User: How can a small helical protein grip a surface of strands and loops where charged and greasy side chains lie mixed? The target is an archaeal DUF2190 family protein: MAATKGDLARSTGIEIRSLAVAAAKTITAGDGVEADASGNVQPGTTTGDVNKGLYIAVETVDNSAGSAGDKTVRVASGNTYVYAEAGATIVVGHSVKLADDATCVPSASAPDTKTLGRYVCHENEDVTPTDAVDGDVIVVRLGL

The starting minibinder, 69 residues long, is: NLSDDVAGPSTIKGRIIKNAKLELVDEINDIRDFLAKYLSEEETEKIVKLLYEQMAKILQAIKNILEAQ

Predicted starting complex, target first:
Amino acid sequence: MAATKGDLARSTGIEIRSLAVAAAKTITAGDGVEADASGNVQPGTTTGDVNKGLYIAVETVDNSAGSAGDKTVRVASGNTYVYAEAGATIVVGHSVKLADDATCVPSASAPDTKTLGRYVCHENEDVTPTDAVDGDVIVVRLGL
Amino acid sequence: NLSDDVAGPSTIKGRIIKNAKLELVDEINDIRDFLAKYLSEEETEKIVKLLYEQMAKILQAIKNILEAQ
Repeated sequence: MAATKGDLARSTGIEIRSLAVAAAKTITAGDGVEADASGNVQPGTTTGDVNKGLYIAVETVDNSAGSAGDKTVRVASGNTYVYAEAGATIVVGHSVKLADDATCVPSASAPDTKTLGRYVCHENEDVTPTDAVDGDVIVVRLGL
Repeated sequence: NLSDDVAGPSTIKGRIIKNAKLELVDEINDIRDFLAKYLSEEETEKIVKLLYEQMAKILQAIKNILEAQ
């Protein structure tokens, strides 16, 4: 039962929000997403900012032909555990931020405005967590 | 319960192990963050590695108990 990006990883502590999608954007399940100044979300980048909102999408929504807010996307928020994609080597338990391709990459050891959450474990690990490599599906606990 | 909306094992025993692993890893990382305030990175990572090794043993023991049911 392999998990896919955007799946929920824990049955408790789930917080899901529906947010307006930015104009001309497609959001894919498991993408890191960031809110813009108007509160509309788009695929995340390295400029993602927790003060505006950082999330992981739990569904795919295509707003490529739409205006801002024509569609909404369900996103994980709060301290939800969700599957996302590693965009680089990530040491287990280290904080992550968004890369320009909406994947998760290591962030500063001290939390800052780019901190999306924490890499918790690899989706296929038996009992011993290991470091993630680029392309892995990983569990992220959102928030810090 | 929302277990059908969550990826991973479909059995109760499997869900217990997955949830225990997720919670223990997260607690160990909170301990890392605490230790990093007072210890060097080298000392902190040595302690964290030991904690992960013990966690794996505990999880395996729990798995064995559950599978003996």

Reply: It has to cover greasy patches without stranding charged groups away from water or a partner. All structures and binding outcomes here are computed predictions, not measurements. Each swap changes the binder and is compared with the baseline, the best design so far. That is initially the starting sequence, which the prediction cannot place reliably on the target.

User: Is P9K+K21N+R32M+Y52D harmful or helpful? P9 lies in a loop, K21 and R32 in helix 1, and Y52 in helix 2, none with known contacts.

Reply: Harmful, the prediction says, so the baseline stays. This design has no reliable placement either, and the loss cannot be pinned on any one swap.

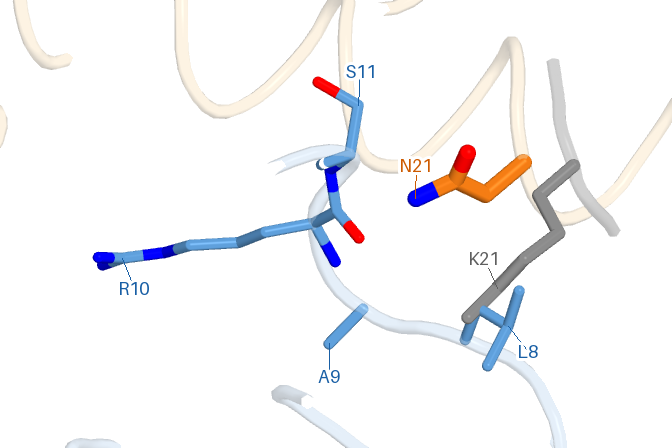
K21N near target L8, A9, R10 and S11, with the old binder overlaid on the new pose, the old side chain gray, the new one orange and target residues blue. The close-ups each come from a single predicted structure, whose polar contacts are dashed; the description keeps to bonds found in a majority of the models.

User: Does V6I+P9V+K21A+R32A make this binder stickier? V6 is another loop residue without known contacts.

Reply: No, it is predicted to be less sticky and is dropped. All four new side chains are nonpolar, but no definite pose emerges to explain the decline.

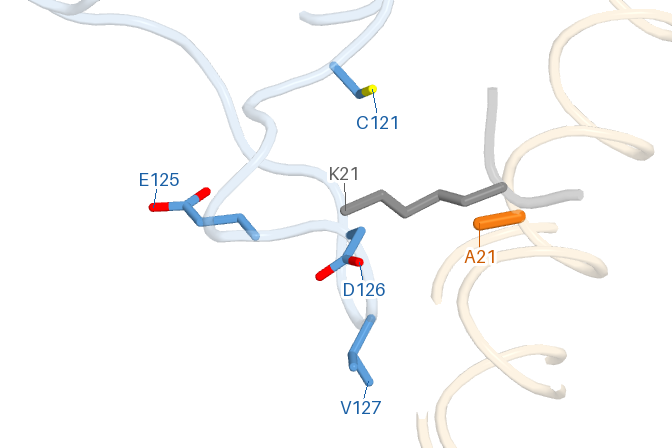
K21A near target C121, E125, D126 and V127.

User: I'm planning to introduce K21R alone. What happens to binding?

Reply: Predicted binding stays put, and so does the baseline. Arginine preserves the positive charge, and like the lysine it has no contacts that can be trusted.

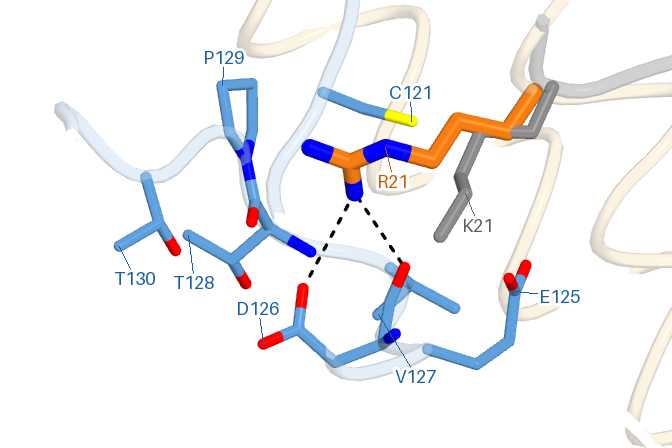
K21R beside the target stretch from E125 to T130, along with C121.

User: Determine whether binding rises after D26T, at a helix 1 position with no established partner.

Reply: No, it stays flat in the model. The threonine hydrogen-bonds to the target's Y81, but that brings no clear gain and the swap is not kept.

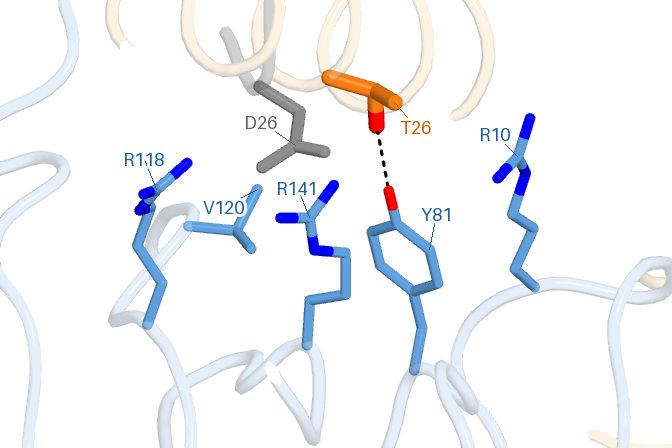
D26T among target R10, Y81, R118, V120 and R141.

User: Any binding penalty from Y52F, where the tyrosine's contacts are unknown?

Reply: None is predicted, and no bonus either. The baseline stands. With the pose still uncertain, removing the hydroxyl says little about what the ring does.

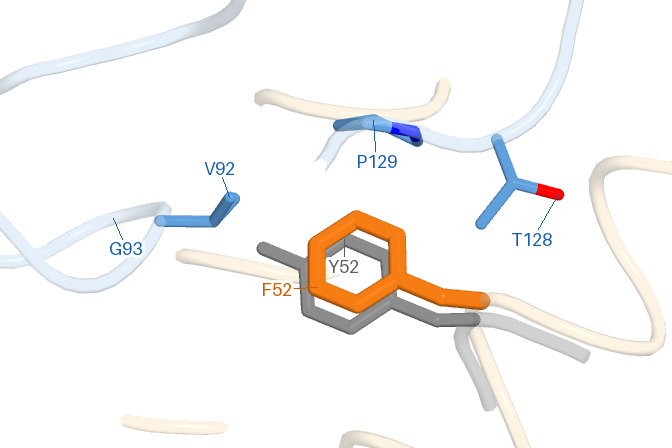
Y52F near target V92, G93, T128 and P129.

User: Is Q60F, at an unplaced glutamine in helix 2, harmful or helpful?

Reply: Neither, according to the prediction, so the glutamine stays. The added aromatic ring does not settle the binder onto the target.

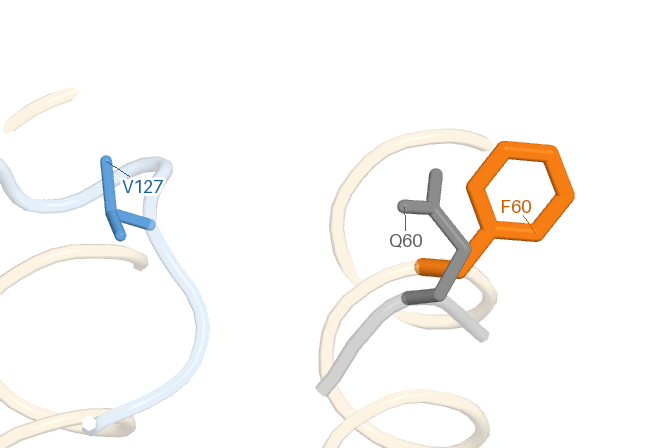
Q60F beside target V127.

User: Does A7V make it stickier? This loop alanine has no known contacts.

Reply: No, it is modelled as about equally sticky. The valine nestles against the target's A3 and D7, and its backbone hydrogen-bonds to that of target L8. Those contacts yield no clear advantage, so the baseline is unchanged.

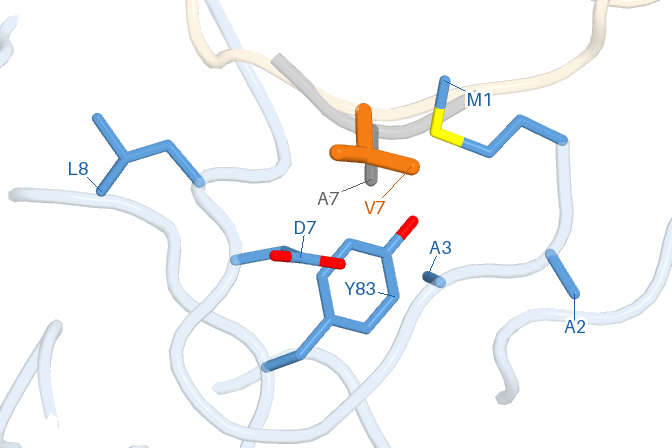
A7V near target A3, D7, L8 and Y83.

User: I'm planning V6P next door, also without a known partner. What happens to binding?

Reply: It is expected to stay put, and the valine remains. Proline restricts a loop's backbone, but the binder still finds no dependable position.

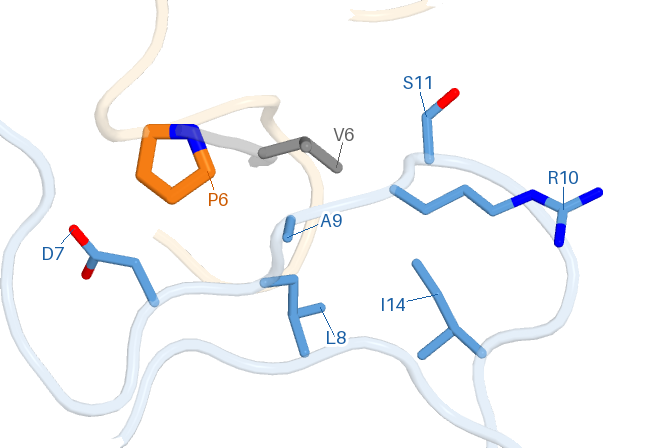
V6P along target residues D7 to S11, with I14.

User: Determine whether binding rises after L22Y. This helix 1 leucine has no assigned contacts either.

Reply: Yes, predicted binding rises, and this design becomes the baseline. The binder now has a defined pose, with Y22 resting against the target's A9, R10, Y81, V120 and V139. The broad ring probably covers this largely nonpolar patch more fully than leucine can, anchoring the helix.

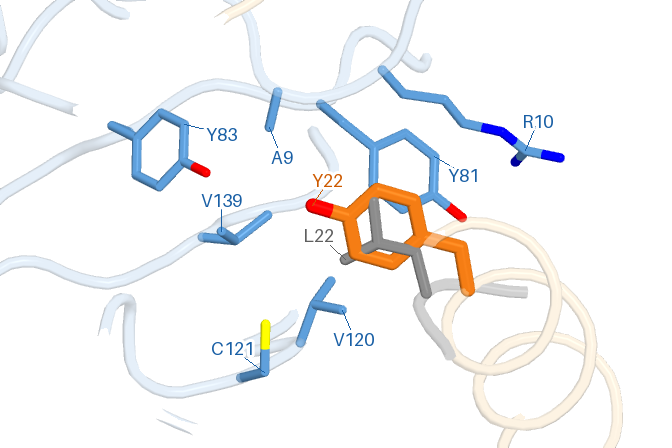
L22Y among target A9, R10, Y81, V120 and V139.

User: Any penalty from D33H? In this baseline, D33 on helix 1 forms a salt bridge with the target's R118.

Reply: Yes, a predicted penalty, so D33 stays. Histidine only grazes target L144 and makes no bridge to R118. The salt bridge from binder K21 to target E125 also disappears. Losing the two charge pairs with little in return may explain the decline.

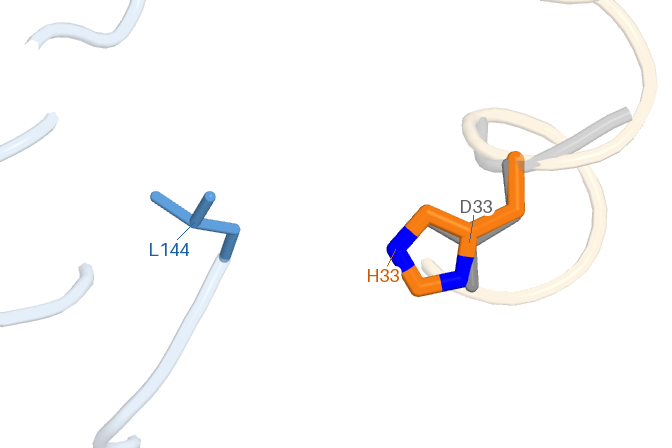
D33H near target L144, with the old binder overlaid on the new pose.

User: Is K21R harmful or helpful now? The lysine lies against target C121, hydrogen-bonds to the backbones of E125 and D126, and pairs with E125's charge.

Reply: Helpful in the prediction, and it joins the baseline. R21 lies across target V120 and C121 and keeps the bond to D126's backbone, though it gives up E125.

The pose shifts too. Binder P9 and K18 come against target E125, and binder Y22 gains a backbone hydrogen bond with target Y81. Binder N29 and D33 lose target R118, while binder Y52 leaves target P129. The gain may reflect better overall seating. This same swap is neutral in the starting design, which suggests that it needs the Y22 anchor to matter.

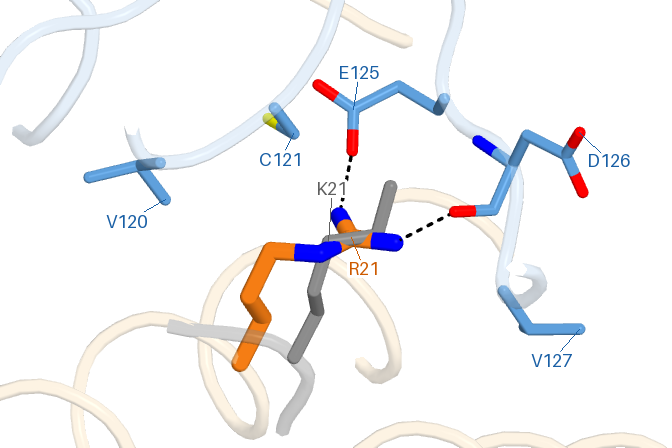
K21R with target V120, C121, E125, D126 and V127.

User: Does L59F make it stickier? This helix 2 leucine sits against the target's V127.

Reply: No, it is predicted to be far less sticky and is discarded. The binder no longer has a reliable pose. A rigid, bulkier ring may not fit where leucine does, either against V127 or against the binder's own residues.

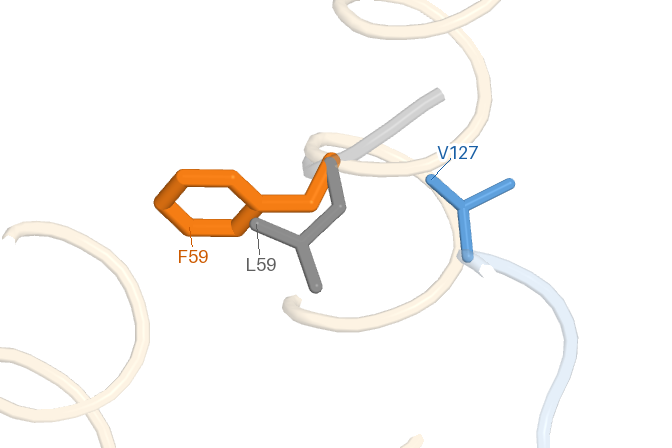
L59F near target V127, with the variant overlaid on the earlier design's pose.

User: I'm planning Y22W. The tyrosine touches target A9, R10, Y81, V120 and V139 and has that backbone bond with Y81. What happens?

Reply: Predicted binding decreases sharply, so tyrosine stays. The placement becomes uncertain again. Since both leucine and tryptophan fall short, this patch seems to select for shape and size as well as greasiness.

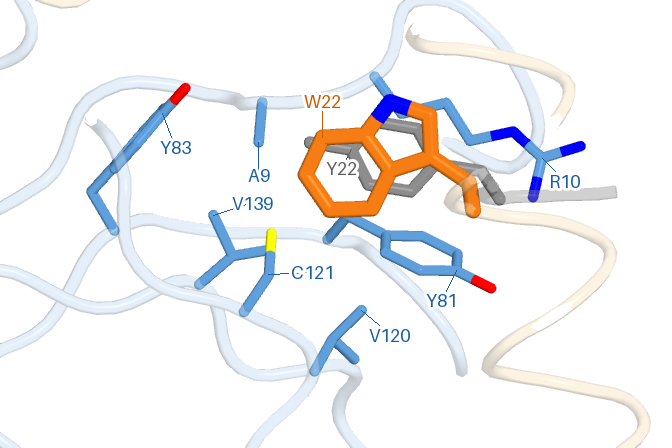
Y22W among target A9, R10, Y81, V120 and V139.

User: Determine whether binding rises after D26E. The aspartate now bridges to target R10 and R141, and both touches and hydrogen-bonds to Y81.

Reply: Yes, it rises in the model, making this the baseline. E26 retains the Y81 contacts and the R141 salt bridge but lets go of R10. Binder P9 also loses target E125, and binder V25 loses target V120. The longer side chain might reach its partners with less strain, but the contacts alone do not explain the gain.

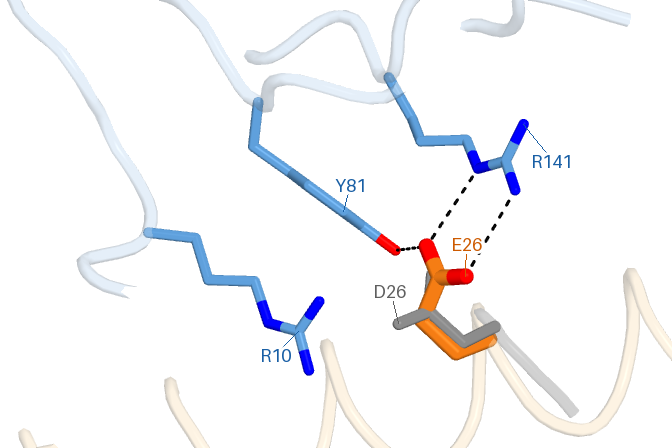
D26E with target R10, Y81 and R141.

User: Any penalty from E41R? This helix 2 glutamate leans on the target's A110.

Reply: Yes, a penalty is predicted, and E41 remains. Arginine touches A110 too, so the contacts offer no explanation. The charge reversal could be unfavorable near a target face bearing several arginines.

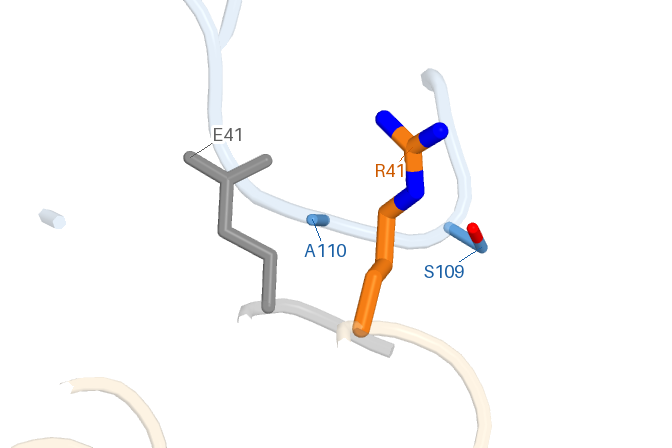
E41R beside target S109 and A110.

User: Is K63G harmful or helpful? This helix 2 lysine forms a salt bridge with target D126 and lies against V127.

Reply: Very harmful, by the prediction, so it is rejected. Glycine keeps no lasting contact, and the pose moves. Binder R21 loses its bond to target D126, binder V25 trades target Y81 for V120, and binder N29 trades target R141 for R118. Binder R32 gains a bond to target V92's backbone. The lysine probably fastens this end of the interface, and glycine may also loosen the helix.

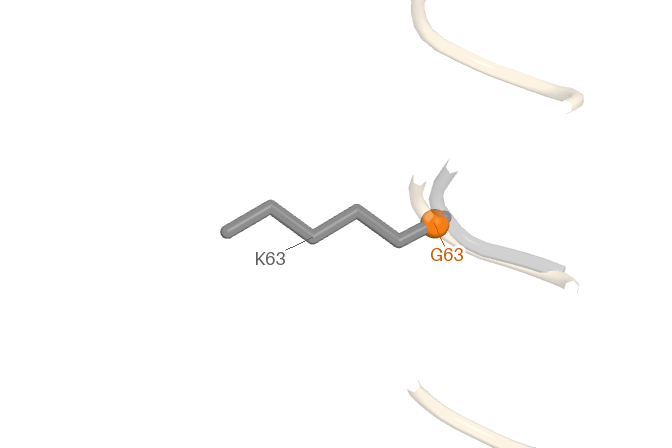
K63G, with the old binder overlaid on the new pose and no target residue close enough to draw.

User: Does D4M make it stickier? This loop aspartate has no persistent contact with the target.

Reply: No, it is predicted to be about equally sticky, and the baseline holds. Methionine finds no lasting partner either, which is probably why the change matters so little.

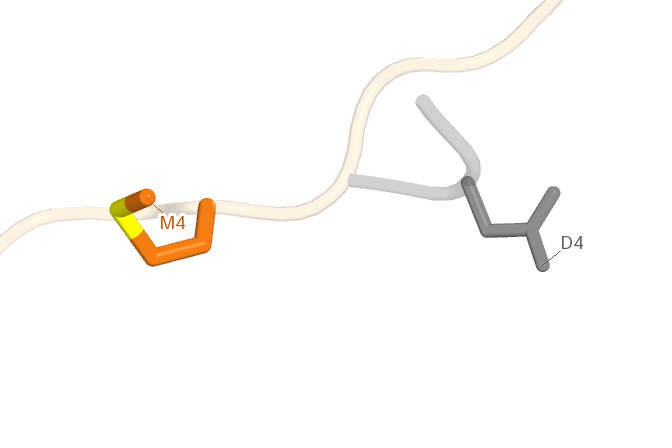
D4M, with the old binder overlaid on the new pose and no target residue near enough to show.

User: I'm planning K18M+N29E+R32A+E42R. In helix 1, K18 hydrogen-bonds to target A9's backbone and N29 touches target R141. R32 touches target L144 and bonds to its backbone, but sits near the like charge of target R118. E42, in helix 2, has no regular partner. What happens?

Reply: Predicted binding increases, and all four swaps enter the baseline. M18 settles on target C121, while E29 bridges to target R118 and still touches R141. A32 has no lasting contact, R42 only brushes target S109 and A110, and binder V25 regains target V120. Replacing repulsion near R118 with attraction is a plausible reason, as is the added nonpolar contact, but no single swap can take the credit.

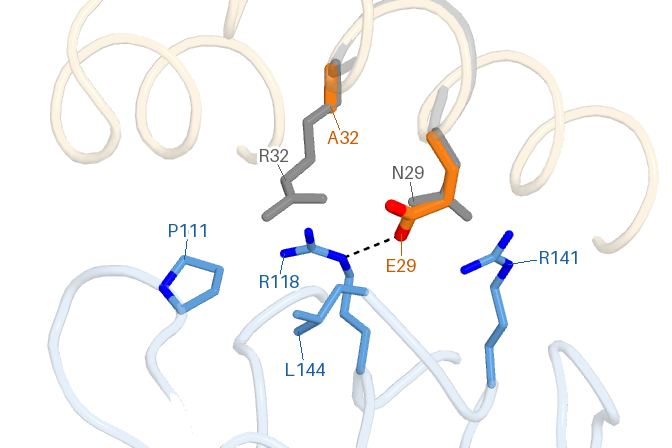
N29E and R32A near target P111, R118, R141 and L144.

User: Determine whether binding rises after Y22D. The tyrosine still touches target A9, R10, Y81, V120 and V139, with its backbone bond to Y81.

Reply: No, predicted binding falls steeply, and the baseline stays. No trustworthy pose remains. Although target R10 is nearby, aspartate probably leaves the nonpolar patch uncovered and puts a charge where a well-fitted ring belongs.

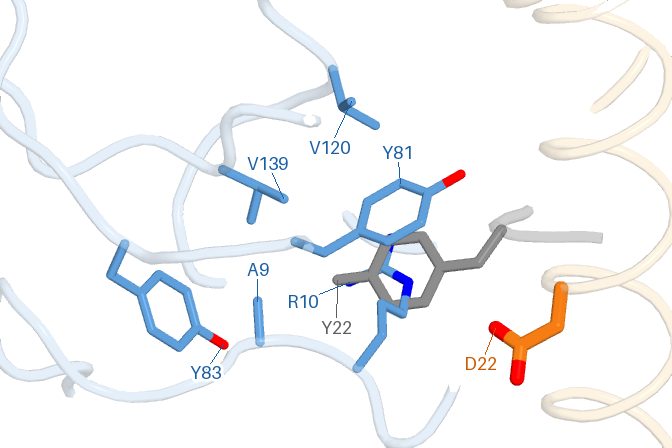
Y22D among target A9, R10, Y81, V120 and V139.

User: Which design is best overall, and what does this target want?

Reply: The best carries K18M+R21 from the K21R swap, together with L22Y+D26E+N29E+R32A+E42R. It has a confidently modelled interface and is predicted to bind far better than the start. Its sequence is: NLSDDVAGPSTIKGRIIMNARYELVEEIEDIADFLAKYLSERETEKIVKLLYEQMAKILQAIKNILEAQ

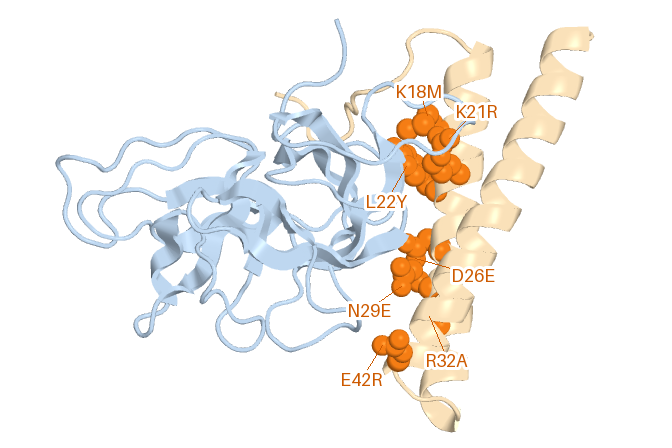
The final complex, with the target pale blue, the binder pale orange and side chains that differ from the start as orange spheres.

The predictions favor tyrosine at binder position 22, on the target patch formed by A9, R10, Y81, V120 and V139. Around it, binder M18, R21 and V25 cover target C121, V120 and Y81, with arginine preferred to lysine at 21 once the tyrosine is present.

They also favor acidic side chains facing the target's arginines. Glutamate does better than aspartate at 26, where it meets target R141 and Y81. In the final model, binder E23 pairs with target R10, and binder E29 and E45 with target R118, though those pairs are not tested individually.

On helix 2, the predictions favor leucine at 59 against target V127 and lysine at 63 opposite target D126. Further modelled support comes from binder Y52 on target V92, G93 and R118, and from binder V6 and A7 along the target's N-terminal loop.

They argue against tryptophan or aspartate at 22, phenylalanine at 59, glycine at 63, arginine at 41 and, in the background tried, histidine at 33. Extra bulk or grease is no general remedy: the modelled interface seems to reward a close fit at its nonpolar patches and complementary charges around them.